Student: The target is a peptidase inhibitor family I36 protein: MKLRMWPLCAVSALAMLFPVTAAQAAPAAAAPACPGGSVCFYSGSDYSGKSWEWTANSGYRDLPPALHDHVGSFVANTDACFIAYQPTEKRAVHNGDWRRDYRGDFGGRMDGVGPGHC

The starting binder is a nanobody: QVQLVESGGALVQPGGSLRLSCAASGRTSSILVYRWYRQAPGKEREWVAYISVNYGRILYEDSVKGRFTISRDDARNTVYLQMNSLKPEDTAVYYCAALAPNYWDVVEYWGQGTQVTVSS

The two are predicted to dock like this:
Amino acid sequence: MKLRMWPLCAVSALAMLFPVTAAQAAPAAAAPACPGGSVCFYSGSDYSGKSWEWTANSGYRDLPPALHDHVGSFVANTDACFIAYQPTEKRAVHNGDWRRDYRGDFGGRMDGVGPGHC
Amino acid sequence: QVQLVESGGALVQPGGSLRLSCAASGRTSSILVYRWYRQAPGKEREWVAYISVNYGRILYEDSVKGRFTISRDDARNTVYLQMNSLKPEDTAVYYCAALAPNYWDVVEYWGQGTQVTVSS
């Protein structure tokens, strides 16, 4: 489920009036540039904190220590397989996927990433 | 593919020590994680320890912390489990496992197991 769709689709119920658009959803912070063929990982939410770029051509990789069990956000510009090692769990991620707050989901326990399919 | 062969299982007295080895062969450069599991008679297999290949992150199941040590010799593609202060409840078949990609998936490869028996 992509956070981009949900936050932007939120109905401002208290939009009583104009400039209710003052109650309009704040523009989503732009993700930092992430090259094609890569997944860009961040230890904090909203693309903050320590960052690490993984390229699909590098194959399966352990996340760096700062990101083990600690992926707060990501942008995927390639298909990828996110992996938790213990217990082993896998999540397919597709080109174009992103999460601004991933720590409470799989990001809180993932340990590795690899190209292609899970 | 990856093949794993365990060795070093034996009969030991309570309080004794034993070192298990797991020799990996095949596409060992693709291995992400080595793990040890054990299965006691009549029980489900349980995880014991793991070591990741790139950064050497190590984790233990609570009942073995402080007694067991996992280590890896990258040059020999071998993983070890040093087991100290052994107890009768450590009696089990010990399995080495490796998490690695095959063609388009990530799968776990298993050894055949080595028997550890702790009794007086």

Residues are numbered sequentially along each chain, not by an antibody scheme. How does the nanobody sit?

Tutor: Every structure and binding outcome here comes from computer prediction, not measurement. The nanobody lies mostly against target loops. Its Val33, Tyr50, Ser52 and Leu99 gather around target Tyr85, while its Trp47 and Tyr50 touch target Gln86. Binder Arg35 hydrogen-bonds to the target's Thr88 and Tyr85 backbone.

From CDR2, Ser52, Asn54 and Tyr55 meet target Asp62, and Arg57 forms salt bridges with target Asp69 and Asp111. The binder's Leu32, Pro101 and Val106 rest against target Tyr60, and its Asp105 pairs with target Lys90. Each variant is compared with the reference, meaning the best design so far.

Student: What does S52N do in CDR2?

Tutor: Predicted affinity falls. Binder Ser52 hydrogen-bonds to target Asp62 and lies against target Tyr85, whereas the asparagine variant has no reliably modelled binding position. Asparagine can also form hydrogen bonds, so its extra bulk may be the difficulty.

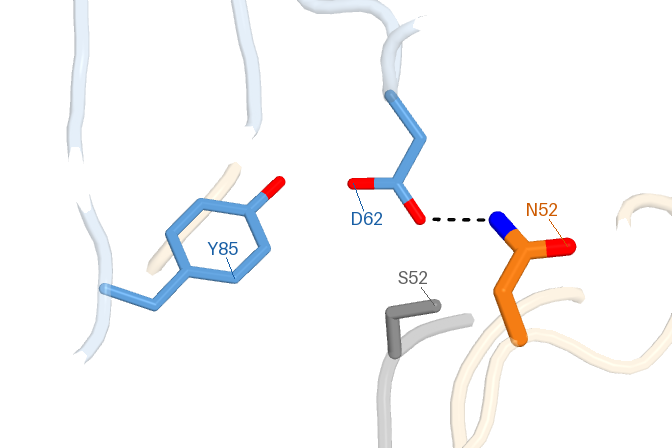
S52N beside target Asp62 and Tyr85, with the old side chain gray, the new one orange and target residues blue. The close-ups each come from a single predicted structure, whose polar contacts are dashed; the text goes by what most predictions agree on, which may be fewer bonds.

Student: And Y50I, also in CDR2?

Tutor: It ranks about the same, and the starting design remains the reference. Binder Tyr50 touches target Tyr85 and Gln86, while isoleucine reaches only Gln86. In this sequence, giving up the contact between the aromatic side chains has no evident cost.

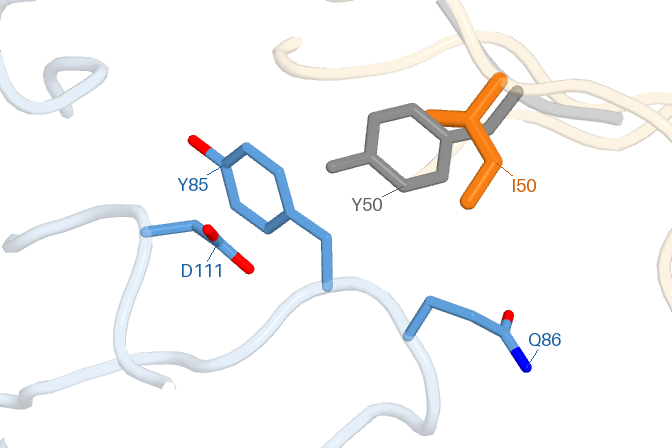
Y50I with target Tyr85, Gln86 and Asp111.

Student: How does N102T in CDR3 fare?

Tutor: Computed binding goes up sharply, and this variant becomes the reference. Neither asparagine nor threonine makes lasting contact with the target here. Elsewhere, binder Asn54 gains contact with target Arg61 and a hydrogen bond to the target's Asp62 backbone, while binder Arg57 loses its salt bridge to target Asp69. Threonine branches close to the backbone and might favor a useful loop shape, but the contacts leave so large a gain unexplained.

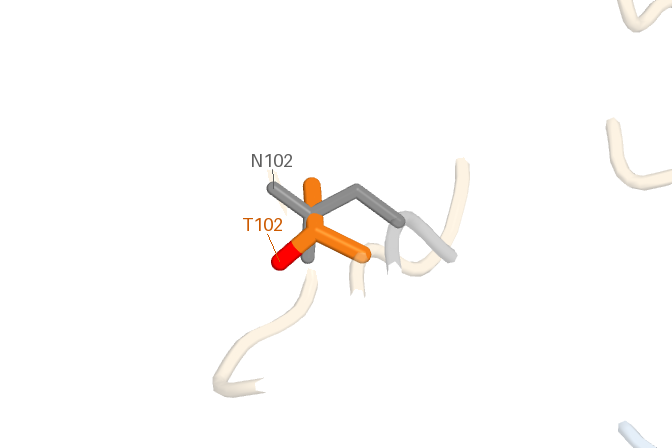
N102T, with no target residue near enough to be drawn.

Student: With Thr102 carried forward, what about D105G in CDR3?

Tutor: That variant ranks lower. Binder Asp105 has a salt bridge with target Lys90, whereas glycine only brushes target His117 and Cys118. Losing the charge pair with little in its place probably hurts, and glycine may also loosen the loop.

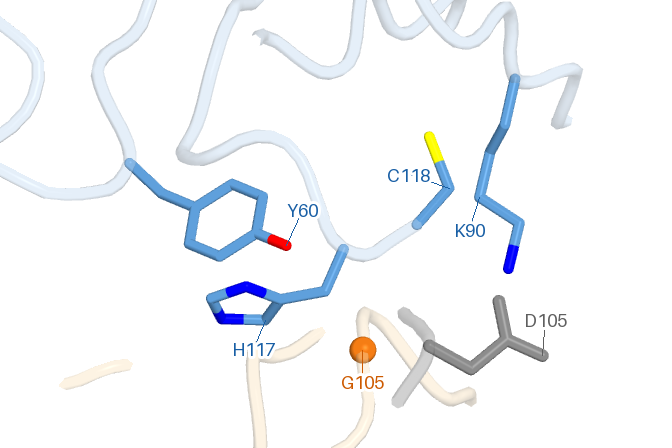
D105G with target Tyr60, Lys90, His117 and Cys118.

Student: What happens with D105L?

Tutor: Computed binding goes down. Leucine also gives up the salt bridge to target Lys90, and it merely grazes target Cys118. A hydrophobic side chain generally pays off when it is buried, and this one seems to find little to cover.

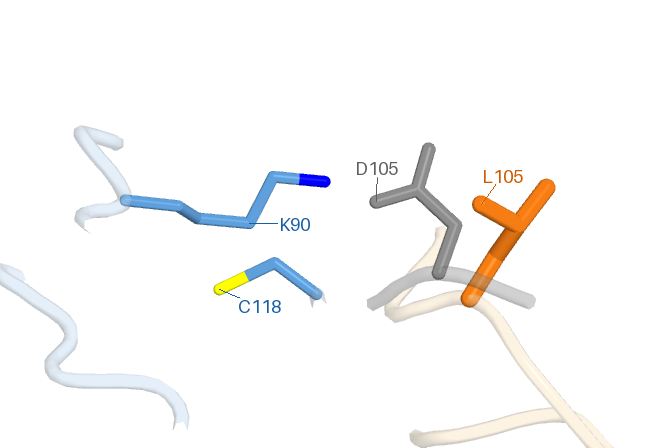
D105L near target Lys90 and Cys118.

Student: How about L99V, earlier in CDR3?

Tutor: Predicted affinity falls steeply. Binder Leu99 rests against target Tyr85 and Thr88, but valine keeps no consistent contact with the target. Both are hydrophobic, so the likely issue is reach: valine is a carbon shorter.

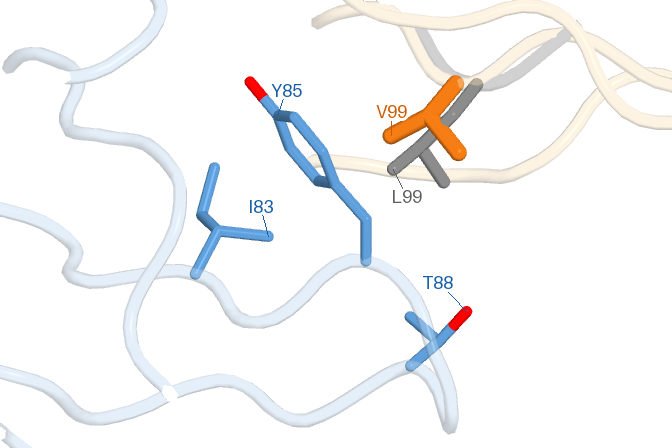
L99V with target Ile83, Tyr85 and Thr88.

Student: Back in CDR2, what does Y50R give?

Tutor: It ranks far lower. The tyrosine that lies against target Tyr85 and Gln86 is gone, and the modelled complex is too uncertain to read new contacts from. A flexible, charged side chain may be a poor substitute for a flat ring on this surface.

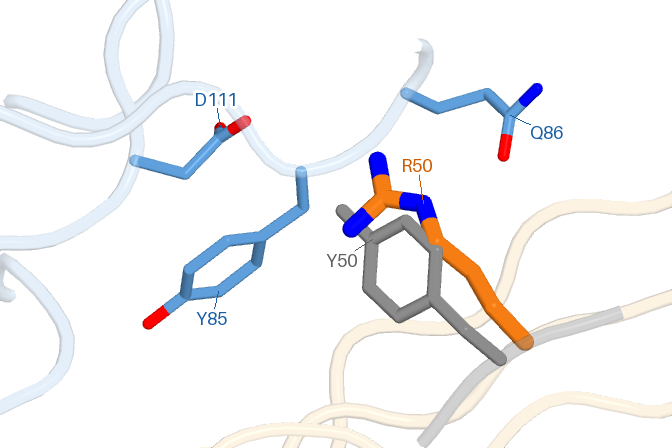
Y50R with target Tyr85, Gln86 and Asp111.

Student: And D105Y?

Tutor: Predicted affinity falls. Tyrosine trades the salt bridge with target Lys90 for a glancing touch on target Cys118, and binder Val106 loses contact with target Ile83. The large ring apparently finds no snug place that would repay those losses.

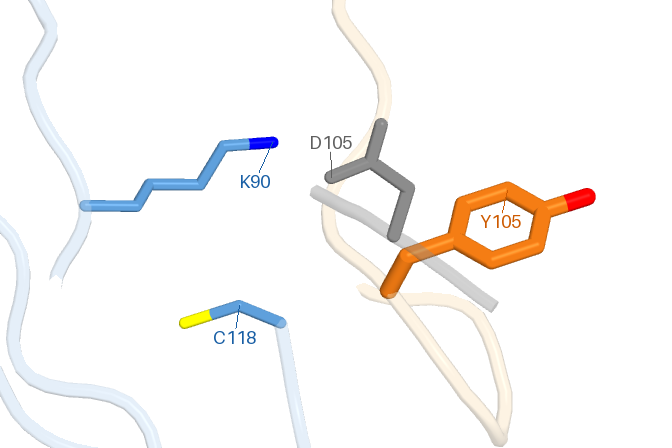
D105Y near target Lys90 and Cys118.

Student: Where does Y50H land?

Tutor: Computed binding goes down a long way. Tyrosine's packing against target Tyr85 and Gln86 gives way to a complex with no dependable arrangement. Histidine is aromatic but smaller and more polar, which suggests that having a ring is not sufficient.

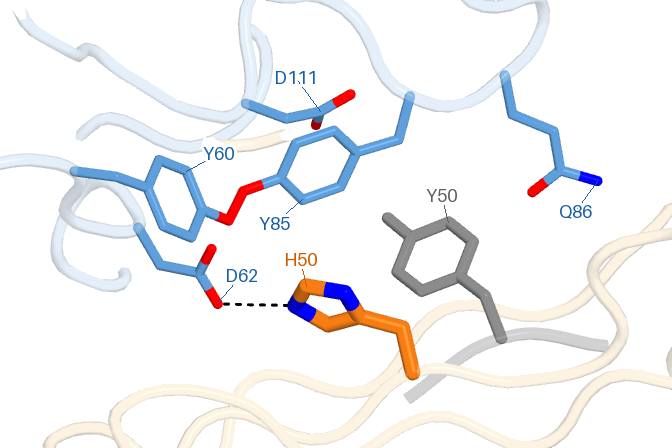
Y50H among target Tyr60, Asp62, Tyr85, Gln86 and Asp111.

Student: What is the effect of N54Q in CDR2?

Tutor: Predicted affinity holds about level, so the reference keeps Asn54. That asparagine already touches target Arg61 and Asp62 and hydrogen-bonds with the latter. Glutamine preserves this and adds hydrogen bonds to the target's Arg61 and Tyr60 backbone, while binder Val106 loses contact with target Ile83. The changes may cancel, and new hydrogen bonds often bring little when they replace bonds to water.

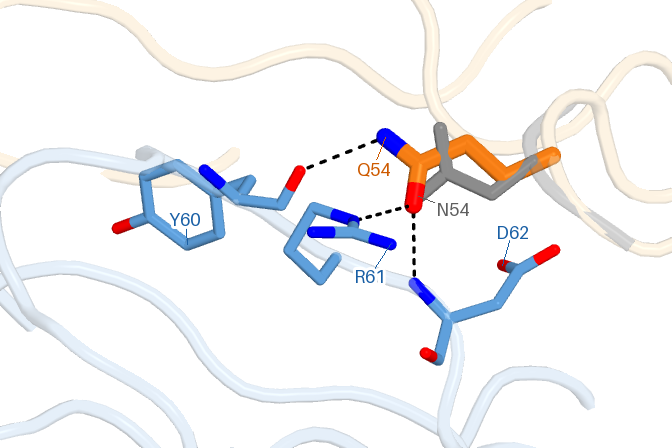
N54Q alongside target Tyr60, Arg61 and Asp62.

Student: What about S52G?

Tutor: This one ranks lower. Glycine lacks the hydroxyl that bonds to target Asp62 and makes no persistent contact of its own. Binder Asn54 also loses its hydrogen bonds with Asp62 and its contact with target Arg61. Taken with S52N, this suggests that serine's small polar side chain helps seat CDR2 in this arrangement.

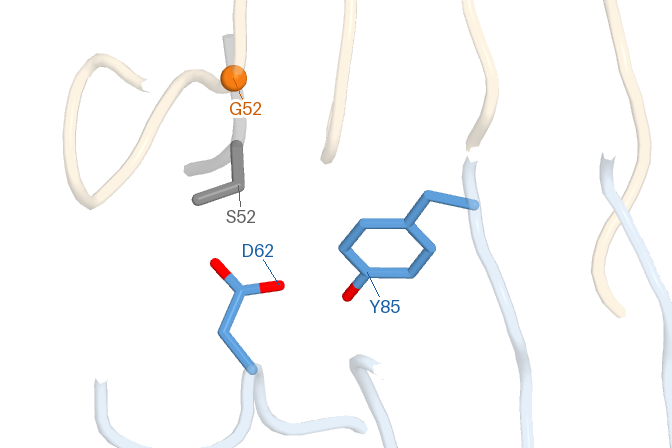
S52G with target Asp62 and Tyr85.

Student: How does Y50I compare now that the reference has Thr102?

Tutor: Predicted affinity falls by a wide margin. As before, isoleucine keeps the contact with target Gln86 and loses the one with target Tyr85, so local contacts do not explain the different outcome. Perhaps the ring matters more once the rest of the interface is better seated. A mutation that is neutral in one sequence can be costly in a close relative.

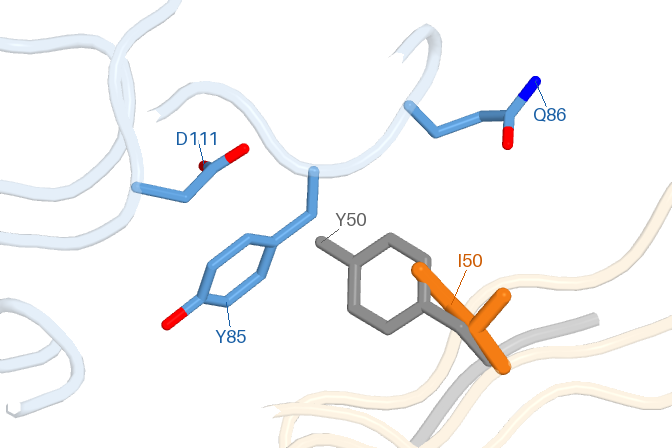
Y50I in the Thr102 design, with target Tyr85, Gln86 and Asp111.

Student: And Y50V?

Tutor: It too ranks much lower. Valine touches target Gln86 but lacks tyrosine's contact with target Tyr85. Binder Ser52 now meets Tyr85 and binder Arg57 regains its salt bridge to target Asp69, yet these do not make up the difference. A small branched side chain probably cannot span the surface that the ring covers.

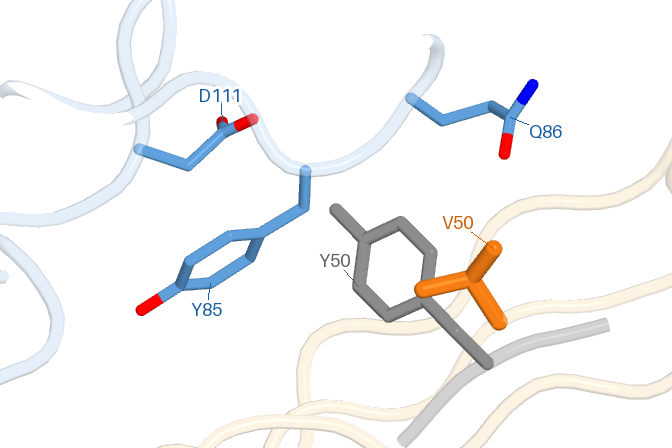
Y50V with target Tyr85, Gln86 and Asp111.

Student: What does Y50A do?

Tutor: Computed binding goes down heavily. Alanine removes the ring that meets target Tyr85 and Gln86, and the nanobody can no longer be placed with confidence. Since small, branched, charged and polar aromatic replacements all fare badly in this reference, tyrosine's particular size and shape seem to matter.

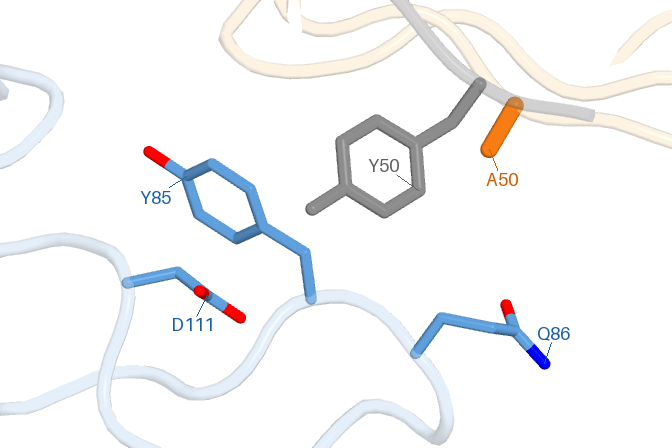
Y50A with target Tyr85, Gln86 and Asp111.

Student: Over in CDR1, how does V33K fare?

Tutor: There is a large fall in predicted affinity. Binder Val33 sits against target Tyr85, and with lysine no trustworthy bound arrangement emerges. A long, charged side chain plausibly crowds the cluster around that ring and is costly to bury.

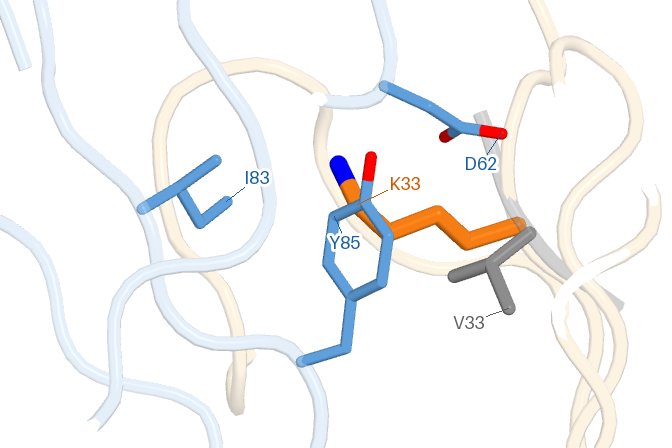
V33K laid onto the earlier design's pose, with target Asp62, Ile83 and Tyr85.

Student: What about D105I?

Tutor: Predicted affinity rises greatly, and this variant becomes the reference. The salt bridge with target Lys90 is replaced by hydrophobic packing against Ile83, on a target strand, and the nanobody shifts position. Binder Leu32 moves from target Tyr60 to target Asp62 and Tyr85, and binder Tyr55 gains contact with target His68. Binder Ser52 loses its hydrogen bond to target Asp62, and binder Asn54 leaves target Arg61.

Glycine, leucine and tyrosine surrender the same salt bridge without settling against Ile83. Isoleucine's branching near the backbone may aim it at that patch, although the new contact cannot be separated from the wider shift.

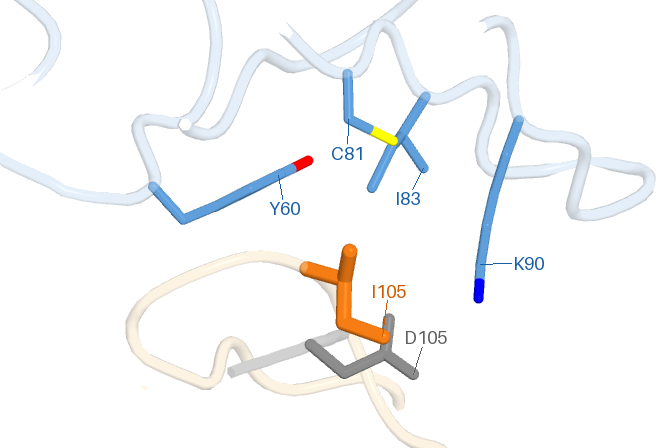
D105I, with the old binder laid onto the new pose, near target Tyr60, Cys81, Ile83 and Lys90.

Student: Which design ranks highest overall?

Tutor: N102T+D105I, which ranks far higher than the start. Its sequence is: QVQLVESGGALVQPGGSLRLSCAASGRTSSILVYRWYRQAPGKEREWVAYISVNYGRILYEDSVKGRFTISRDDARNTVYLQMNSLKPEDTAVYYCAALAPTYWIVVEYWGQGTQVTVSS

Its interface is predicted with confidence. The binder's Leu32, Val33, Tyr50 and Leu99 surround target Tyr85, and its Trp47, Tyr50 and Leu59 meet target Gln86. In CDR3, Ile105 and Val106 cover target Ile83, Pro101 and Val106 touch target Tyr60, and Tyr103 and Trp104 lie against target Pro115. Binder Tyr103 also hydrogen-bonds to the target backbone at Asn57 and Tyr60.

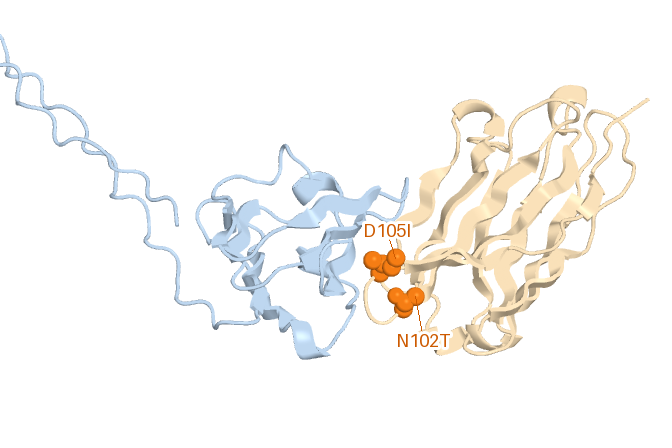
The whole final complex, with the target pale blue, the binder pale orange and the side chains of N102T+D105I as orange spheres.

Student: So what does this target want from a binder?

Tutor: The predictions favor closely fitted, largely hydrophobic packing around target Tyr85 and Ile83. On the binder, that means compact valine at 33, tyrosine at 50, leucine's reach at 99 and isoleucine at 105. They also favor threonine at 102, perhaps for loop shape. Serine is preferred at 52, though that comparison predates the shift that removes its hydrogen bond. Binder Arg35 and Arg57 supply polar contacts, but no variant tests them.

The predictions argue against long positive side chains at 33 or 50, shortening Leu99, and replacing Tyr50 once Thr102 is present. Removing the charge at 105 is favored only in the variant that gains real packing, and extra hydrogen bonds at 54 bring no clear computed benefit.